Interviewer: The target is a DUF465 domain-containing protein from Bradyrhizobium: MDQTALFDELRRIESDVVEGERRLAEQEALIVDLKRQGQDTAKAEAELERMRQDQRRRDQDRQRLLSRMQP

The starting antibody Fv is: VH: QVQLVESGPEMRKPGESLKISCKTSGYRLTSYDIAWVRQLPGKGLQWMGIIDPSDGDTRYHPSVQGHVTMSTDSSLTTAYLQWSSLKASDTGIYYCARGYLKIKGLYFFKSWGQGTLVTVSS VL: DIQLTQSPDSLAVSLGERATINCKSSQSLYDSNYNINALAWYQHKSGQPPKLLFFWGSLRQSGVSDRFSGSGSGTDFTLTIDNLQAEDVALYYCQHGYNGYINFGQGTKLEIK

Folding the sequences together gives this model.
């Protein structure tokens, strides 16, 4: 794979990781708000767990790409 | 689970050498930067520097540049902070912390070692 | 070189009341590439490592009580602790990680009045 393409892919993955972390924090805030309203949180908590799994996978992809870019 | 476990307390005299360690587990060492942060008596938290374990790239706070050395050993999953010649003013607590991402300028630290007390006195 | 100045240096607040801690940066901490503010808040209790409270300005770290809130952007940031509890007695720090530099504010000591 071309080195320019590897750097472009790394930047895309890094942007995805940053956005994923933001969305995780927002989902946790939603769960807090639902609890304050006395609403059921089961769906939101299940979604939070899916989002955590996706974030772990993004970070694993980032780590894999970094290892391919070593000199 | 991510863990950073630091070496135990140290007592030294001025002019002596010292190397303290930060053993990491629960993640791939080369995937995250390691920072060192100290608290001197009566002072707040002070960032000392940060090292990228994958290539050894290191940045030091100017106040400790030339006085300390940061390093890593991937085979031991360990980061190190060392002095060739301690000063009494080095007395304090030394923390290692894992950076979240290798995106320079966005560092914050979720995971910390428990701290190593270093006492330097005559 | 970006300087962080916290205010006040110390404060005493009655249990159940609100504590407010400010952090001012000498330069904007906003990063337009990622749409984040490169500022974090930490709680530091004696005998323990620092604990992350907020990152990128106002994003709450997992497990942090909803009595805490982080707000602000650019150069002015605020940590607020509502319904103050005895366990909140600690030192509090803001920290920037922008443009390859890392610095902490001088810290704010929070005590119960």

Where does it sit?

Designer: On the target's helices. Heavy-chain CDR-H3 and the light chain cover a target stretch including E14, V17, V18 and E21, while CDR-H1 reaches target D59 and Q63. Numbering is sequential along each chain. All structures and outcomes here are computed, and none is confirmed by experiment.

Interviewer: What does heavy-chain Y32K/Y100H with light-chain Y34H do?

Designer: Heavy-chain Y32 and Y100 hydrogen-bond to target D59 and E21 respectively, and light-chain Y34 rests on target S15 and V18. Predicted affinity decreases sharply, and no reliable binding arrangement emerges. One or more of these tyrosines probably helps seat the antibody.

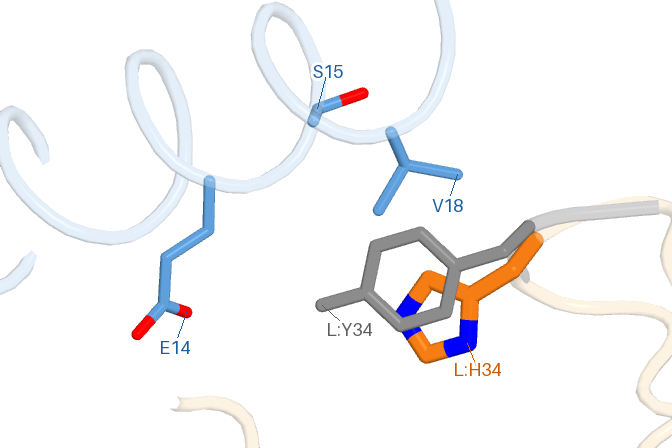
Light-chain Y34H near target E14, S15 and V18, with the old side chain gray, the new one orange and target residues blue. Here and below, any dashes link polar atoms that lie close in one sampled model; the text goes by what most predictions agree on, which may be fewer bonds.

Interviewer: And heavy-chain T30W/S31M with light-chain Y34F?

Designer: In CDR-H1, T30 has no steady contact and S31 hydrogen-bonds to target Q63. In CDR-L1, Y34 also has a backbone hydrogen bond with target R22. The predicted gain is large, and this becomes the parent sequence. Heavy-chain W30 reaches target Q70, M31 lies against target Q63 and L66, and light-chain F34 keeps target S15 and V18. Added nonpolar contact may outweigh a lost salt bridge between heavy-chain K110 and target E21, though no mutation is isolated.

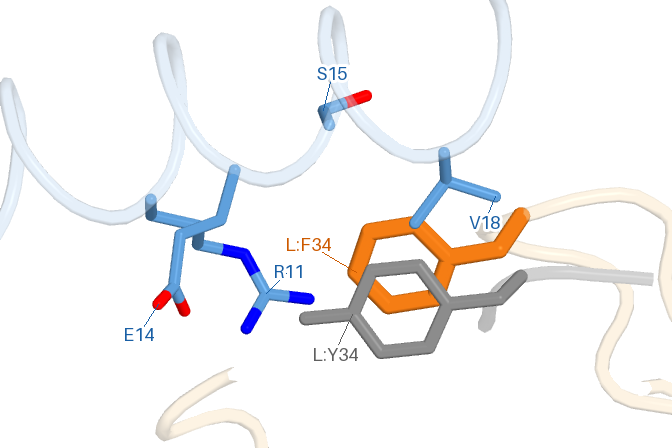
Light-chain Y34F beside target S15 and V18.

Interviewer: What about heavy-chain Y32N/S54Y/Y100L?

Designer: Y32 grazes target R62 and Q63, and S54 has no steady partner. Y100 touches target V17 and hydrogen-bonds to E21. This mutant is far less likely to bind, by the model, and its placement is uncertain. Leucine lacks tyrosine's ring and hydroxyl, which may contribute.

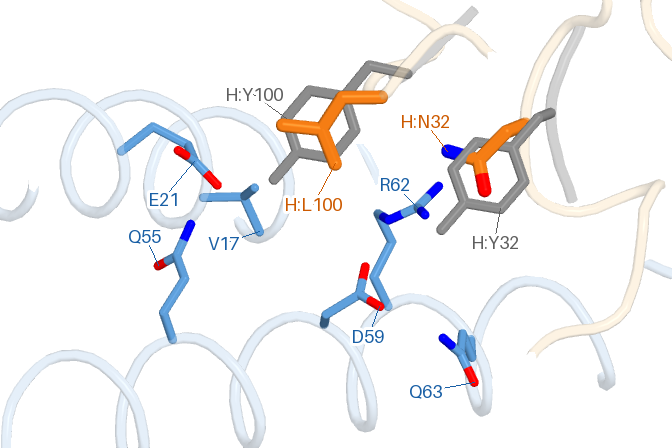
Heavy-chain Y32N/Y100L with target V17, E21, R62 and Q63.

Interviewer: How does heavy-chain L101Q/I103H fare?

Designer: In CDR-H3, L101 contacts target E14, V17 and R62, and I103 lies against target E14. The pair is predicted to destabilize the complex greatly, leaving no dependable structure. Polar replacements may fit poorly against valine and the carbon stems of those charged residues.

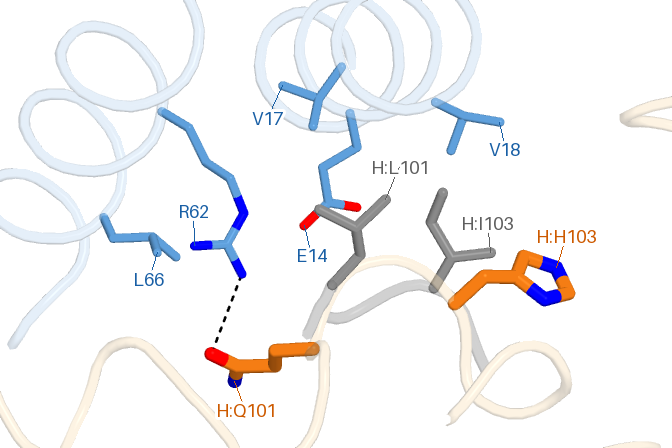
Heavy-chain L101Q/I103H among target E14, V17 and R62.

Interviewer: And heavy-chain L101R/I103F?

Designer: These replace the same aliphatic contacts around target E14. The predicted loss is large, with no clear docking. Arginine could be repelled by target R62, or phenylalanine could be too bulky.

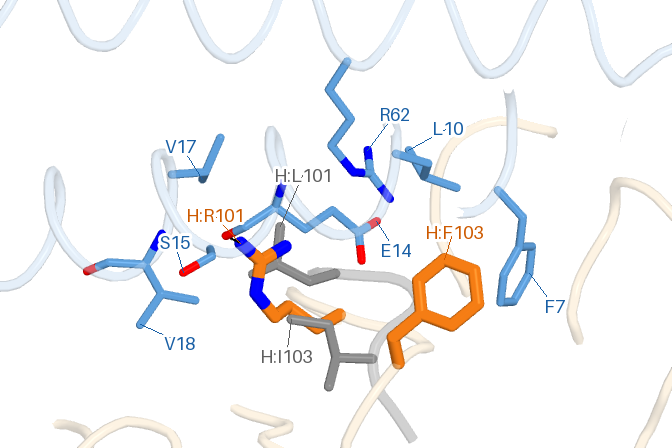
Heavy-chain L101R/I103F near target L10, E14, V17 and R62.

Interviewer: What happens with heavy-chain L101V/L106Y?

Designer: L101 sits against target E14, V17 and R62, whereas L106 only brushes target V18. Predicted affinity decreases steeply, and the antibody has no settled position. Tyrosine might crowd the loop, but its effect cannot be separated from valine's.

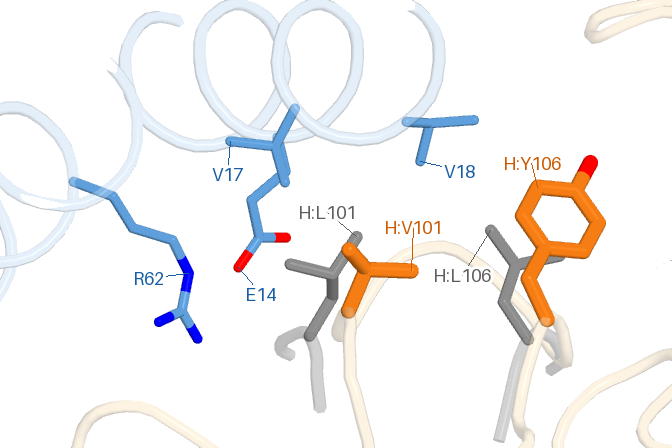
Heavy-chain L101V/L106Y with target E14, V17 and V18.

Interviewer: Take heavy-chain M31S with light-chain N35G/L59F.

Designer: Heavy-chain M31 covers target Q63 and L66, light-chain N35 meets target R22, and L59 touches target E21 and A25. A large predicted loss follows. Serine keeps only a backbone hydrogen bond to target R22's counterpart across the site, R62; glycine hardly reaches target R22; and phenylalanine meets target R22 and A25. Reduced packing on both chains is a plausible cause.

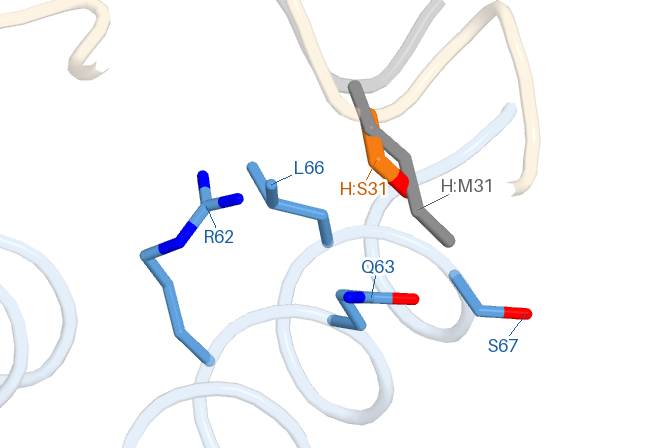
Heavy-chain M31S beside target R62, Q63 and L66.

Interviewer: What of heavy-chain Y100I/L101Y with light-chain F34Q?

Designer: The heavy-chain pair shares target V17 and R62, and light-chain F34 covers target S15 and V18. By the model, binding becomes much less likely, with no trustworthy arrangement. Reshaping the cover over both target valines may spoil the fit.

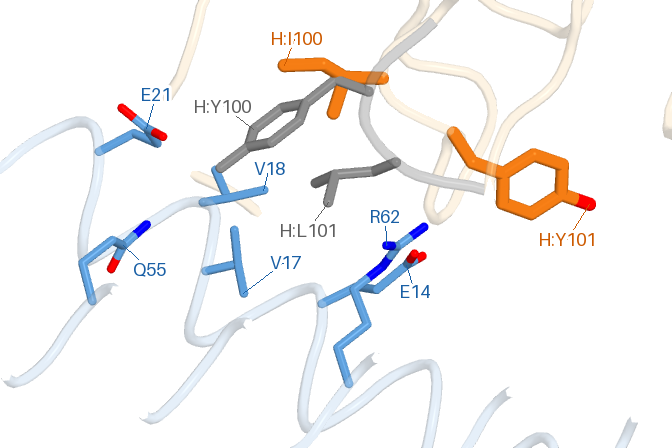
Heavy-chain Y100I/L101Y overlaid on the parent structure near target V17, E21 and R62.

Interviewer: And heavy-chain K102R with light-chain F34Y/R60G?

Designer: Heavy-chain K102 has a backbone hydrogen bond with target E14. Light-chain F34 touches target S15 and V18, while R60 has no lasting contact. The combination is predicted to destabilize the complex severely, and its geometry is unresolved. The contacts do not explain this, especially as F34Y restores a starting residue.

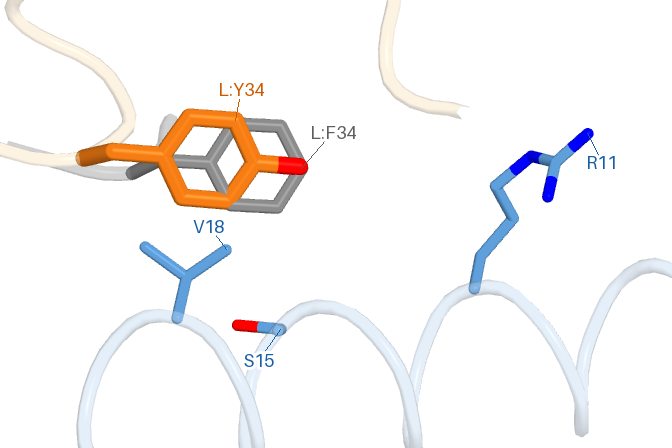
Light-chain F34Y near target R11, S15 and V18.

Interviewer: How about heavy-chain Y100N with light-chain W56R?

Designer: Both rings meet target E21, with Y100 also on target V17 and W56 on target V18. Predicted affinity decreases greatly, without a credible placement. Any attraction between arginine and target E21 seemingly cannot replace the lost aromatic surfaces.

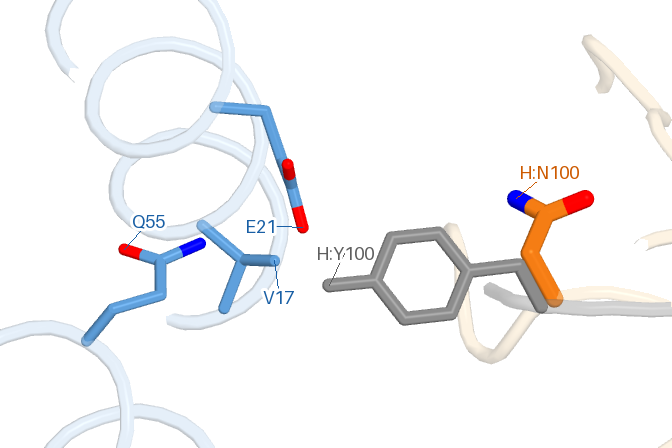
Heavy-chain Y100N overlaid on the parent structure beside target V17 and E21.

Interviewer: What does heavy-chain L101P/I103T give?

Designer: Both original residues lean on target E14, and L101 also on target V17 and R62. The result is a large predicted loss. Proline only skims target V17 and V18, and threonine scarcely meets target E14 and V18. Lost packing is the likely reason, and proline may also distort the loop.

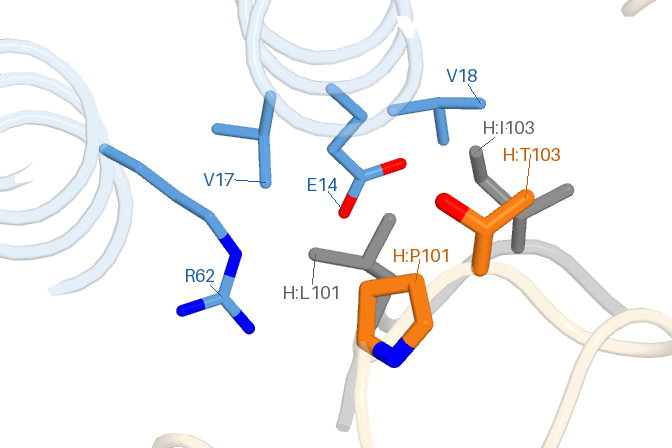
Heavy-chain L101P/I103T with target E14, V17 and V18.

Interviewer: And light-chain F55K/W56I/L59D?

Designer: Framework F55 and CDR-L2 residues W56 and L59 surround target E21. The mutant is much less likely to bind, by the model, and cannot be placed reliably. Removing the rings while putting aspartate near a glutamate probably combines poor packing with repulsion.

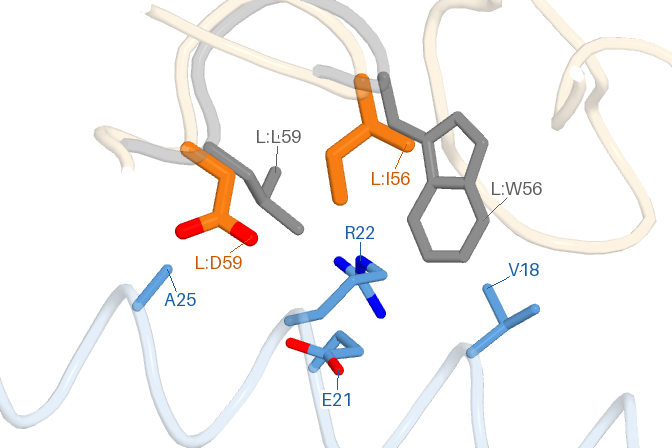
Light-chain W56I/L59D overlaid on the parent structure near target V18, E21 and A25.

Interviewer: Consider heavy-chain Y100W/I103T with light-chain F55P.

Designer: Heavy-chain Y100 hydrogen-bonds to target E21, which light-chain F55 also touches, and heavy-chain I103 contacts target E14. Predicted affinity decreases, though not drastically. Tryptophan covers target V17 and E21 without that hydrogen bond, and proline loses contact. Threonine hydrogen-bonds to target E14 and reaches F7, L10 and R11. The retained ring and added contacts may cushion the loss.

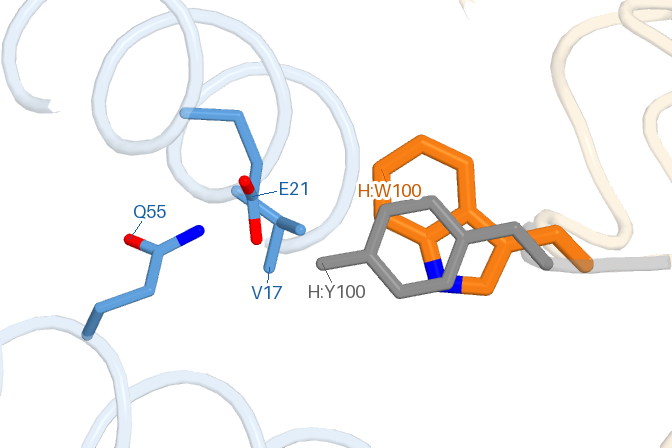
Heavy-chain Y100W beside target V17 and E21.

Interviewer: What about heavy-chain I103L with light-chain L59R?

Designer: Heavy-chain I103 rests on target E14, and light-chain L59 on target E21 and A25. Predicted affinity increases, making this the parent sequence. Leucine keeps isoleucine's contacts, while arginine adds target L24 and salt bridges to E21 and E28. Charge pairing plausibly helps, although the mutations come together and heavy-chain Y100 loses its hydrogen bond to target E21.

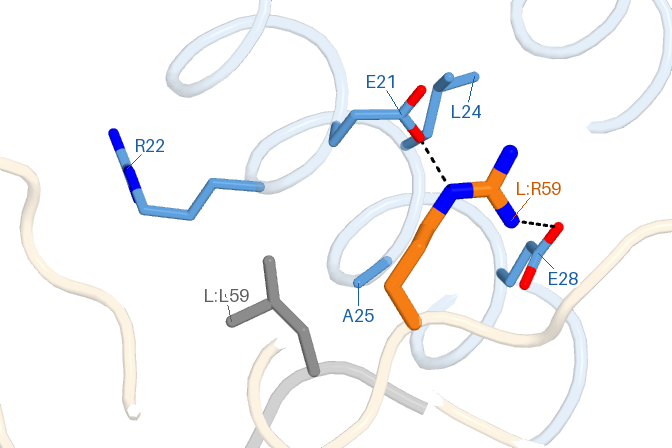
Light-chain L59R with target E21, L24, A25 and E28.

Interviewer: And heavy-chain L101V/L103I?

Designer: L101 now touches target E14 and R62, and L103 touches target E14. Predicted affinity is essentially unchanged, so the parent sequence stays. Both replacements retain target E14, though valine loses R62. Similar aliphatic residues seem tolerated, which casts suspicion on L106Y in the earlier valine mutant, albeit in a different background.

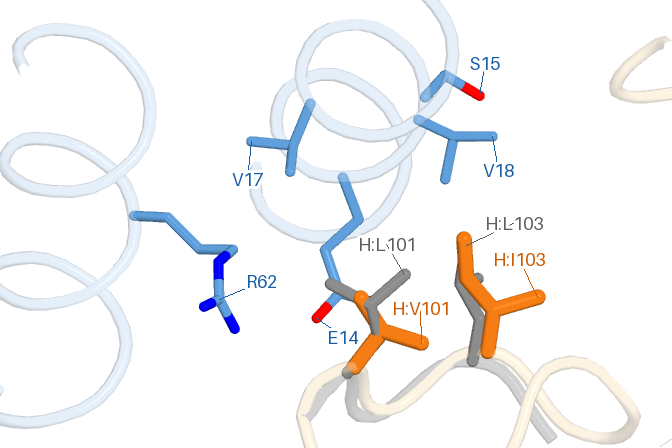
Heavy-chain L101V/L103I near target E14, V17 and R62.

Interviewer: How does heavy-chain M31S/S54I/L101E do?

Designer: M31 contacts target Q63 and L66, S54 grazes target P71, and L101 meets target E14 and R62. These mutations are predicted to destabilize the complex strongly, with no convincing arrangement. Glutamate may repel target E14, while serine likely gives up methionine's packing.

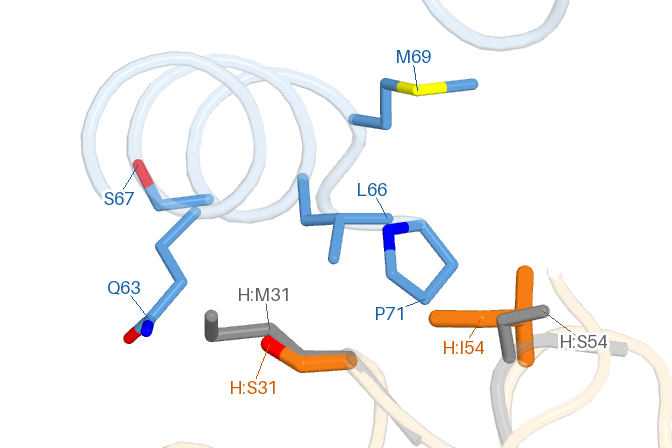
Heavy-chain M31S/S54I overlaid on the parent structure near target Q63, L66 and P71.

Interviewer: And light-chain F34P/F55T?

Designer: F34 lies over target S15 and V18, and F55 against target E21. There is a large predicted loss. Proline retains only target V18, threonine has no steady contact, and heavy-chain contacts shift. One or both rings probably help orient the antibody.

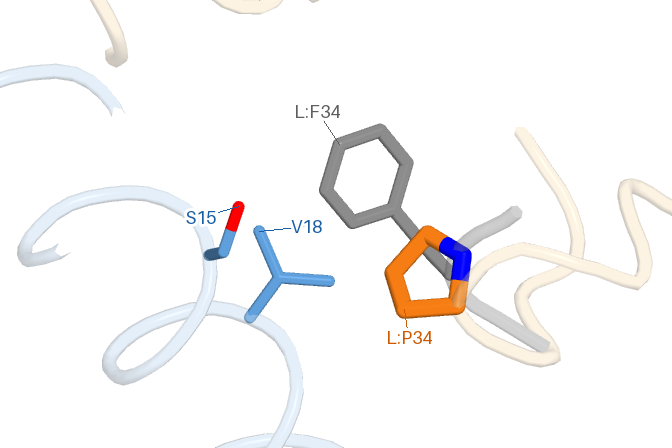
Light-chain F34P beside target S15 and V18.

Interviewer: Which design comes out best?

Designer: The one carrying heavy-chain T30W/S31M/I103L and light-chain Y34F/L59R. Its predicted gain over the start is large, with moderate confidence in the interface. Its sequence is: VH: QVQLVESGPEMRKPGESLKISCKTSGYRLWMYDIAWVRQLPGKGLQWMGIIDPSDGDTRYHPSVQGHVTMSTDSSLTTAYLQWSSLKASDTGIYYCARGYLKLKGLYFFKSWGQGTLVTVSS VL: DIQLTQSPDSLAVSLGERATINCKSSQSLYDSNFNINALAWYQHKSGQPPKLLFFWGSRRQSGVSDRFSGSGSGTDFTLTIDNLQAEDVALYYCQHGYNGYINFGQGTKLEIK

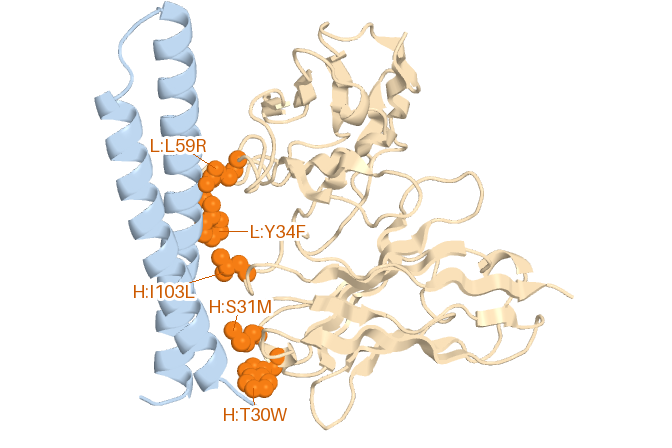
The final complex, with the target pale blue, the binder pale orange and side chains that differ from the start as orange spheres.

Interviewer: What does this target want from a binder?

Designer: The predictions favor nonpolar cover along its helices, with positive charge beside its glutamates. Every mutant combines mutations, so each position's preference is an inference.

On the heavy chain, they favor large hydrophobic residues at 30 and 31, against target Q63, L66, Q70 and P71. Tyrosine at 100 spans target V17 and R62 and hydrogen-bonds to D59. Aliphatic residues suit 101 and 103, where the loop also makes backbone hydrogen bonds with target E14.

On the light chain, they favor aromatic rings at 34, 55 and 56, over target S15, V18 and E21, and arginine at 59 between target E21 and E28. They disfavor stripping those rings, shortening heavy-chain M31, placing polar residues or proline at heavy-chain 101, and bringing acidic side chains near target E14 or E21.